How does an antibody grip a surface that is part grease and part charge? This site on an interleukin-8-like protein from Polypteridae mixes nonpolar side chains, which favor burial, with lysines, arginines and glutamates, which need water or a polar partner.

The target: MSKVRDKNVRMEARLSIFNLTLAILAYIYINKEPVEALFVPTRCSCINNKETVRKPVIDMKITEKGPHCKNDEIILTLTEGSKVCLKAAGHQGKRLINCWKRIEKDASRKMECFFWMRPKNSSTENEKDGTS

The starting antibody Fv: VH: QVQLVQSGSELKKPGASVRISCKASGYTFTKFPMNWVRQAPGQGLEWMGWIVVLINKPTYAQAFTGRFVFSLDTSVNTAYLQINSLEAGDTAVYYCARLIGEESVAMKYWGQGTLVTVSS VL: QSALTQPPSASGSPGQSVTISCTGTSSDIGRYNYVSWYQQHPGSAPKLIIYEVSKRPSGVPDRFSGSKSGNTASLTVSGLQAEDEADYYCSSFIPGLSYVFGGGTKLTVL

Predicted starting complex, target first:
Amino acid sequence: MSKVRDKNVRMEARLSIFNLTLAILAYIYINKEPVEALFVPTRCSCINNKETVRKPVIDMKITEKGPHCKNDEIILTLTEGSKVCLKAAGHQGKRLINCWKRIEKDASRKMECFFWMRPKNSSTENEKDGTS
Amino acid sequence: QVQLVQSGSELKKPGASVRISCKASGYTFTKFPMNWVRQAPGQGLEWMGWIVVLINKPTYAQAFTGRFVFSLDTSVNTAYLQINSLEAGDTAVYYCARLIGEESVAMKYWGQGTLVTVSS
Amino acid sequence: QSALTQPPSASGSPGQSVTISCTGTSSDIGRYNYVSWYQQHPGSAPKLIIYEVSKRPSGVPDRFSGSKSGNTASLTVSGLQAEDEADYYCSSFIPGLSYVFGGGTKLTVL
């Protein structure tokens, strides 16, 4: 008689601890976002900036100034896949930033901003660039 | 010196798949994207898209999203075009092409073309 | 995707000049200088003859010239020779990975 009651009390206590443990794990899992929210970049992504980029681009990423960097940053992806930083305060950079603002930062329209990549004038033959 | 050599002609039935190769030589393969261009018999040129070799990133023209797949084997400097679920309308010559230089988007170097014929 | 309009045919006599037009829009030819022209003989791959509106690759004769005005690019072939008989395609690149070709022009040397 007493052994059966003792087993029931232990089982209820184990189930209560189990439920509490599951609730604690669920709480930790649900609050996962606070760990991700603590990851903040502490410095500029661009170390060296070019005044001009004359190569055709396939993508751009503009990061506005903020806690990570006191400057706007422009990262361009070139047709061969490499990335270059463009000086945001330079002539090309200002035109690109102004266009980006004009399209209201709509990423689906960023190709409208590439018009400044128009070759101005080139007297150089480019055929040799691809020769090993 | 720059050469693009494509695989030979293919005769296929509707519903089959085909893979066209384009082997590059005379330059650093990762330095340029590879374009694919289609030309149906008696018709004009159609740009199918390109693959940015350095980052292995294909981009397809709208008409070629779906059954067309660009891929690479950089160990042998080769680009591939795969066409799945072949249709009679896929009968065409397929070209690979490379840009003239790093500051241009004009296609200077072309493969010889690969004729794919899809018939019952 | 946008299309470029070319006349389906053009002709001229040996020694004359012929101009082939390529009409696009204010969003492609009217906006960018990424205009190219390709020559294609039967059974052969296209050959680049003009890029960036008016530049010639090495080995292309200076009797081939290119220009644009507004939304229309033009290829002029002067001093026509029999070997110029071919199909000619214009193309435009829109930054953000869009290429487009014109429908082609068959040039006949009379």

Numbering runs sequentially along each chain. Nothing was measured in a lab: the structures were predicted, and each effect was called from a model's assessment of the interface.

## Step 1: heavy-chain CDR3

Heavy-chain R98P+S104G was predicted to bind worse than the starting design, which stayed in place. R98 had hydrogen-bonded to the backbone of target G130, while S104 only grazed target P56 and N126. Proline cannot donate that bond and glycine loosens a loop, so either may have contributed, but the variant had no reliable pose to inspect.

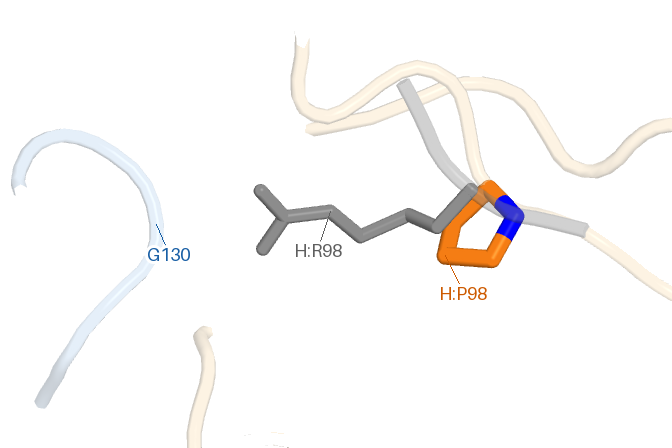
Heavy-chain R98P overlaid on the earlier pose near target G130, with the old side chain gray, the new one orange and target residues blue. In every panel, a dashed line is a polar contact in that particular model; the description keeps to bonds found in a majority of the models.

## Step 2: light-chain CDR1 and CDR3

Light-chain Y32F+L97G was predicted to improve binding and became the best design so far. Y32 had hydrogen-bonded to the backbone of target M111 and rested against F114 and F115. In a shifted pose, the hydroxyl-free F32 lay against target M117 instead, while G97 kept only a trace of leucine's contact with target I58.

Light-chain N33 also gained a backbone-to-backbone hydrogen bond with target M117. The new seating may have outweighed the lost contacts, though neither swap was tested alone.

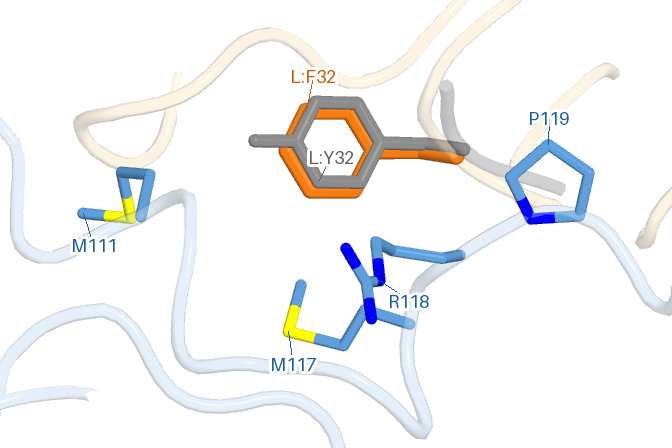
Light-chain Y32F, with the old binder overlaid on the new pose, beside target M111, M117, R118 and P119.

## Step 3: heavy-chain CDR2

Heavy-chain L54V was strongly disfavored by the calculation and was dropped. L54 had leaned on target S82, and the valine variant could not be placed with confidence. Valine is shorter and branches closer to the backbone, so lost reach or an altered loop may have mattered in this background.

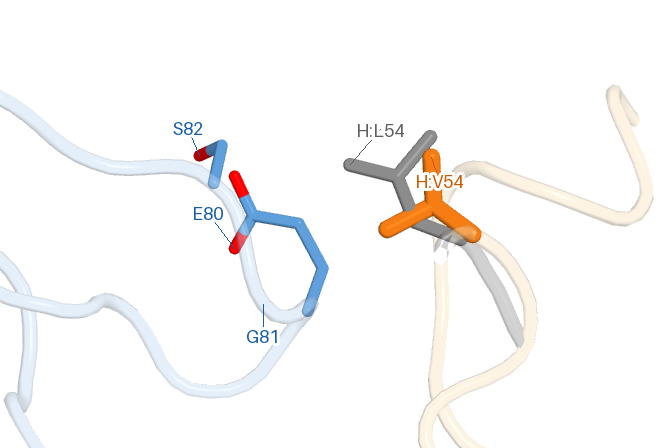
Heavy-chain L54V overlaid on the earlier pose near target E80, G81 and S82.

## Step 4: three rings

Heavy-chain K31H+V105H with light-chain F93W was predicted to bind far worse and was discarded. K31 had only brushed target E80, but V105 had sat against target P56 and F93 against target M117. No dependable pose emerged. A polar histidine or a larger tryptophan could have disturbed those nonpolar contacts.

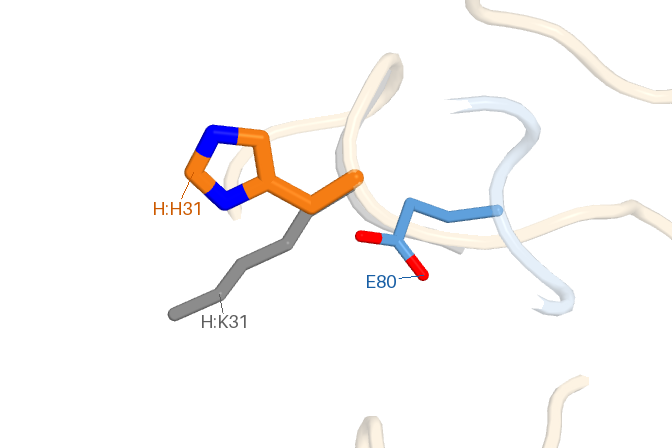
Heavy-chain K31H overlaid on the earlier pose beside target E80.

## Step 5: charge in heavy-chain CDR3

Heavy-chain L99F+E102L+V105E was predicted to destabilize the complex greatly, so the step 2 design stood. L99 had been marginal, near target T79. The other swaps removed E102's salt bridge to target K55 and replaced the valine against target P56 with a charge. Both look chemically costly, although the new pose was too uncertain to confirm it.

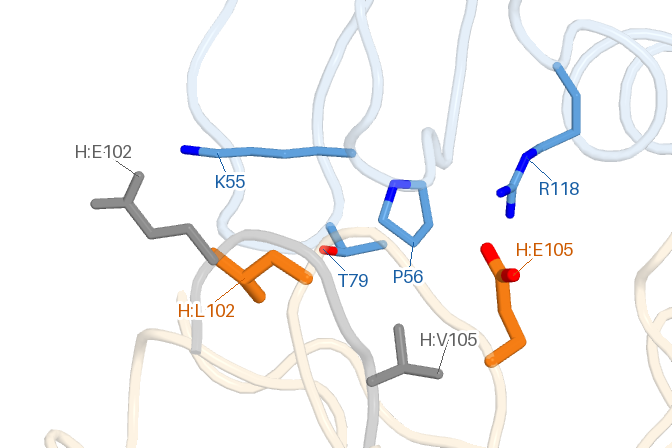
Heavy-chain E102L+V105E with target K55, P56, T79 and R118.

## Step 6: the interface margins

Heavy-chain V53I with light-chain R31G+Y99F was favored by the calculation and carried forward. Positions 53 and 99 made no lasting target contact before or after. R31 had skimmed target E112, M117, R118 and P119, and glycine stayed loosely near the last three.

Light-chain F32 gained contact with target R118, while light-chain N33 and K68 left P119. Removing a positive charge near R118 may have helped, but that swap was not isolated.

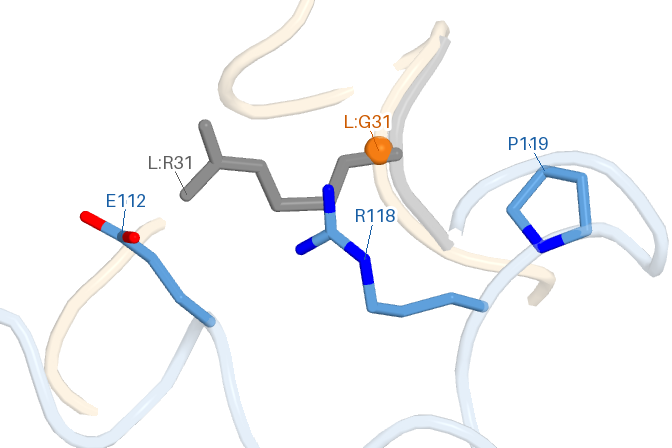
Light-chain R31G near target E112, R118 and P119.

## Step 7: heavy-chain 102 and light-chain 31

Heavy-chain E102I with light-chain G31Q was predicted to impair binding severely and was not kept. Isoleucine gave up the salt bridge to target K55 for glancing contacts with K55, P56 and T79. Glutamine reached target R118, more firmly than glycine had, and light-chain N33 moved from target M117 to P119. The added packing may have been poor compensation for the lost charge pair.

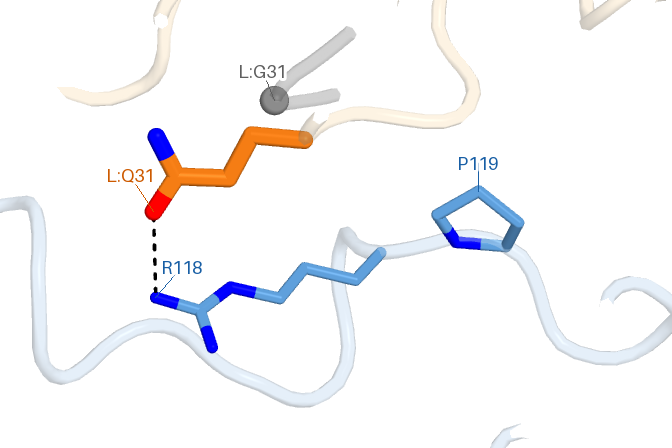
Light-chain G31Q beside target R118 and P119.

## Step 8: heavy-chain CDR2 and CDR3

Heavy-chain L54V+P58L+K108D was predicted to bind better and became the best design so far. V54 traded leucine's contact with target S82 for a light touch on E80 and G81, while positions 58 and 108 stayed off the target. Heavy-chain I55 settled against target G81, but heavy-chain E102 came close to the like-charged target E80, and light-chain N33 lost its backbone bond to target M117.

These contacts do not readily explain the gain. L54V alone had been strongly disfavored in step 3, so its effect apparently depended on the surrounding sequence.

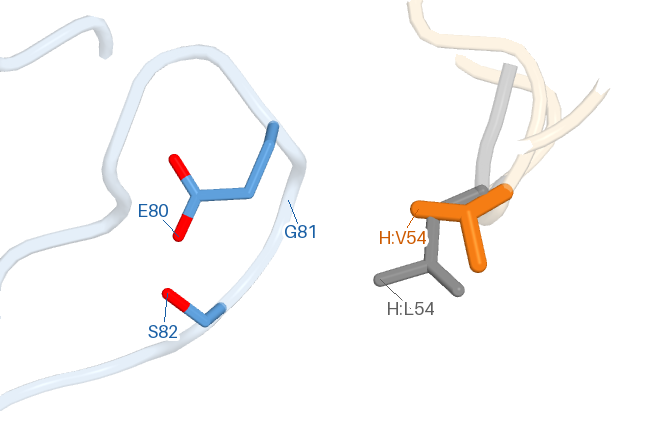
Heavy-chain L54V near target E80, G81 and S82.

## Step 9: polar side chains

Heavy-chain V52Q with light-chain S27E+F93E was heavily disfavored by the calculation and set aside. V52 had been loosely near target I58 and T79 through G81, and S27 near target F115. F93, by now, nestled against target P56, V57, I58 and T79. The variant gave no trustworthy pose, but putting a carboxylate on that largely nonpolar patch was a plausible cause.

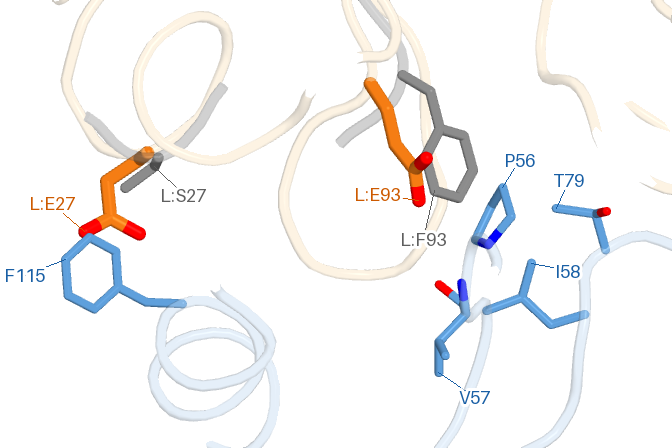
Light-chain F93E+S27E overlaid on the earlier pose with target P56, V57, I58, T79 and F115.

## Step 10: side-chain length

Heavy-chain E102D with light-chain G31A+F93G was predicted to bind much worse, leaving the step 8 design in place. Aspartate kept the charge that had paired with target K55 but shortened its reach. Alanine added a methyl near target R118 and P119, and glycine removed the ring that had covered target P56 through I58 and T79. With no reliable pose, these possible costs could not be separated.

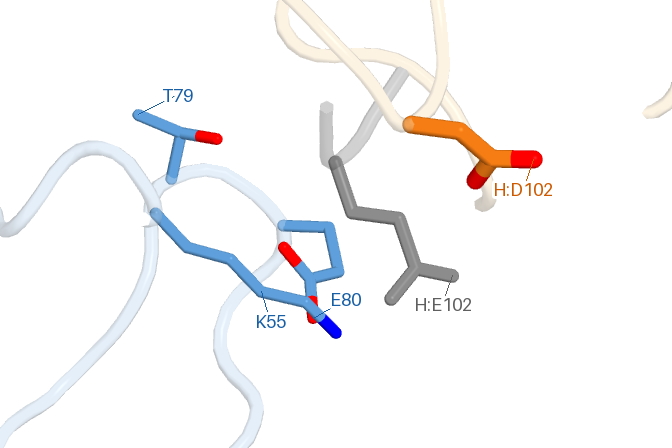
Heavy-chain E102D overlaid on the earlier pose near target K55, T79 and E80.

## Step 11: an aromatic in heavy-chain CDR2

Heavy-chain W50F was predicted to stabilize the complex and was adopted. Tryptophan had pressed against target I58 and T79, whereas the smaller phenylalanine only grazed I58. Heavy-chain E102 also lost its close approach to target E80. This lone swap earned the credit, perhaps because less bulk allowed a seating with less repulsion between the two glutamates.

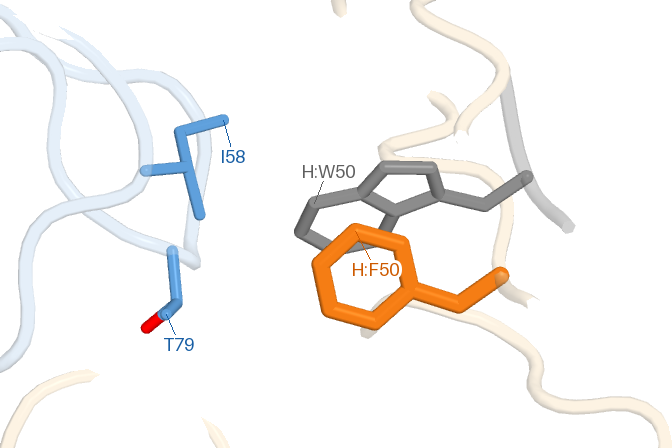
Heavy-chain W50F beside target I58 and T79.

## Step 12: three loops

Heavy-chain E103V with light-chain G31R+P95S was predicted to impair binding sharply and was dropped. E103 had only skirted target K55 and P56. Arginine returned a positive charge to the vicinity of target R118, and serine replaced a rigid, nonpolar proline that had rested on target F114. Either might have hurt, but the model could not settle on a pose.

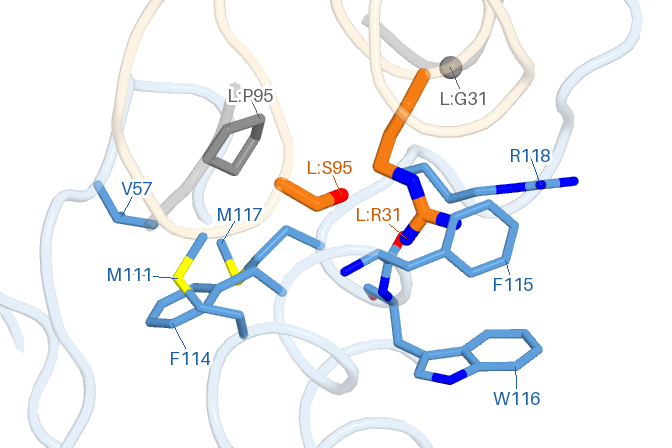
Light-chain G31R+P95S overlaid on the earlier pose with target V57, M111 and F114 through R118.

## Step 13: two glycines and a valine

Heavy-chain V52S with light-chain G31A+G96D was strongly disfavored by the calculation and not retained. V52 and G31 had made only faint contacts, but G96 had formed a backbone-to-backbone hydrogen bond with target V57. Such a close approach may leave little room for a side chain, although no convincing pose was available to check.

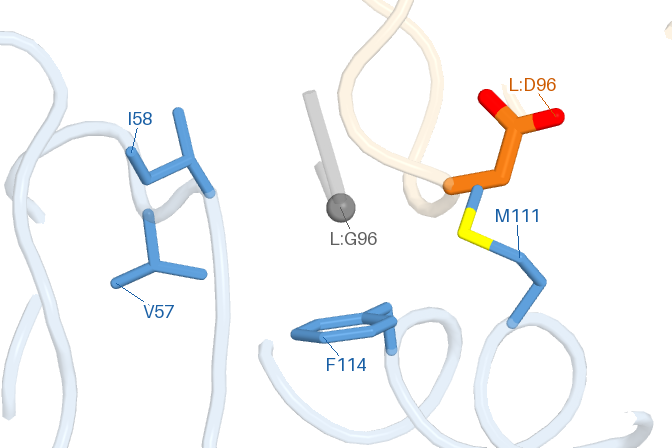
Light-chain G96D overlaid on the earlier pose near target V57, I58, M111 and F114.

## Step 14: two hydroxyls

Light-chain F32Y+F93Y was predicted to bind far worse, and the step 11 design remained. The pose shifted: Y32 kept target M117 and R118 but lost F115, and Y93 merely skimmed target V57, I58 and T79, where phenylalanine had fitted closely.

Hydrogen bonds from light-chain Y34 to the target R54 backbone and from light-chain G96 to target V57 disappeared too, though new packing appeared elsewhere. The hydroxyls may have been hard to accommodate in this seating.

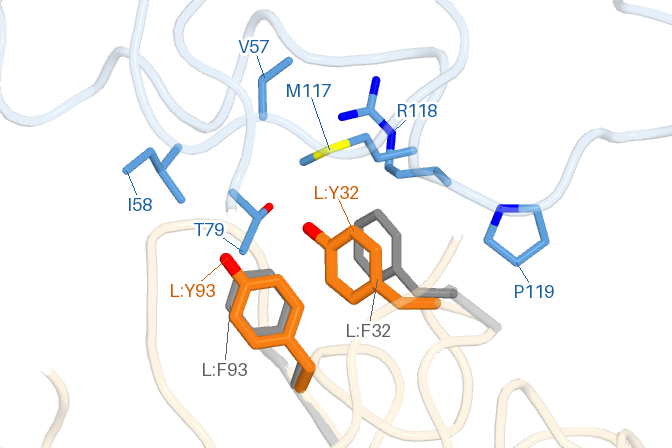
Light-chain F32Y+F93Y, with the old binder overlaid on the new pose, near target V57, I58, T79, M117, R118 and P119.

## Step 15: light-chain 34, 96 and 97

Light-chain Y34V+G96F+G97S was predicted to destabilize the complex badly and was discarded. Valine could not reproduce Y34's side-chain hydrogen bond to the target R54 backbone, and offered less surface to P56. The other swaps added bulk where G96 had bonded to target V57 and G97 had brushed V57 and I58. Crowding was plausible, but the pose was unresolved.

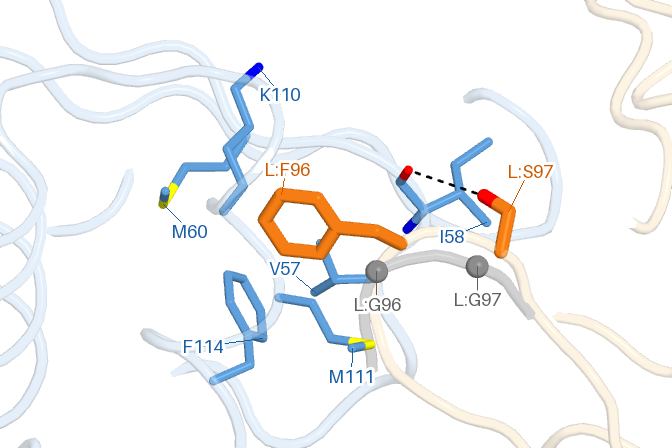
Light-chain G96F+G97S with target V57, I58, M60, K110, M111 and F114.

## Step 16: larger side chains

Light-chain Y34W+F93W+G96V was predicted to bind much worse and was not kept. All three swaps enlarged residues that had met the target's R54 to I58 stretch, and Y34 lost its hydroxyl. The variant had no credible placement, so overfilling this surface remained an inference.

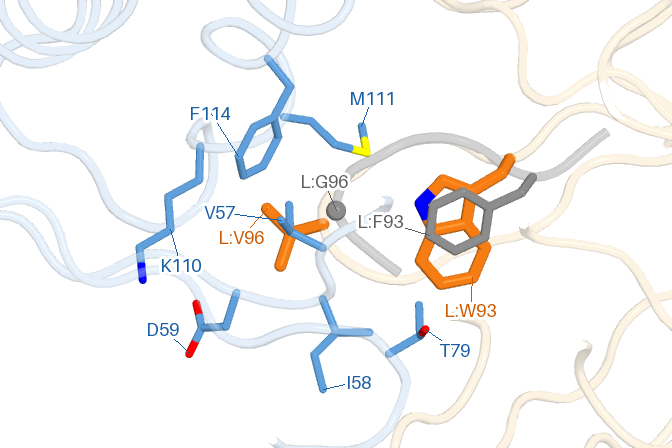
Light-chain F93W+G96V overlaid on the earlier pose with target V57, I58, D59, T79, K110, M111 and F114.

## What the predictions favor

The best design overall came from step 11. It carried heavy-chain W50F+V53I+L54V+P58L+K108D and light-chain R31G+Y32F+L97G+Y99F, and was predicted to bind far better than the start, with a moderately confident interface.

Its sequence: VH: QVQLVQSGSELKKPGASVRISCKASGYTFTKFPMNWVRQAPGQGLEWMGFIVIVINKLTYAQAFTGRFVFSLDTSVNTAYLQINSLEAGDTAVYYCARLIGEESVAMDYWGQGTLVTVSS VL: QSALTQPPSASGSPGQSVTISCTGTSSDIGGFNYVSWYQQHPGSAPKLIIYEVSKRPSGVPDRFSGSKSGNTASLTVSGLQAEDEADYYCSSFIPGGSFVFGGGTKLTVL

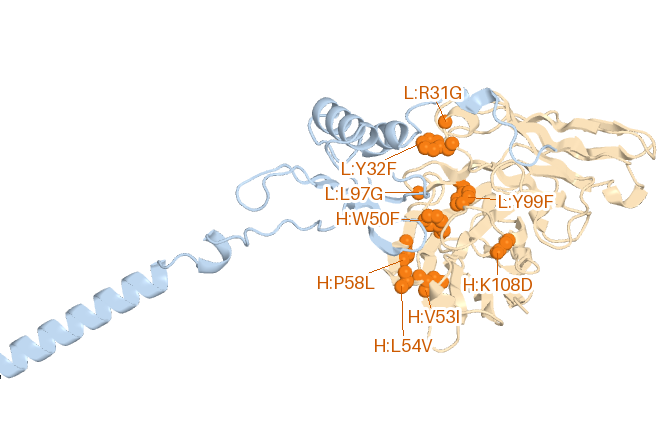
The final complex, with the target pale blue, the binder pale orange and side chains that differ from the start as orange spheres.

The predictions favored nonpolar cover for two target patches. Around P56, V57, I58 and T79, that came from light-chain F93 and heavy-chain V105, helped by heavy-chain K57 against I58 and heavy-chain I55 at nearby G81. At the other patch, light-chain P95 met target F114, and light-chain F32 met F115, M117 and R118. Hydrogen bonds went to the target's backbone, from light-chain Y34 to R54 and G96 to V57.

The favored designs had glycine at light-chain 31, 96 and 97, and phenylalanine rather than tryptophan at heavy-chain 50. They also kept heavy-chain E102, although its salt bridge to target K55 was not among the final model's main contacts. The calculations argued against charges or hydroxyls on the nonpolar patches and extra bulk beside target V57. Most swaps came in groups, so these are preferences of combinations, and L54V showed how much context can matter.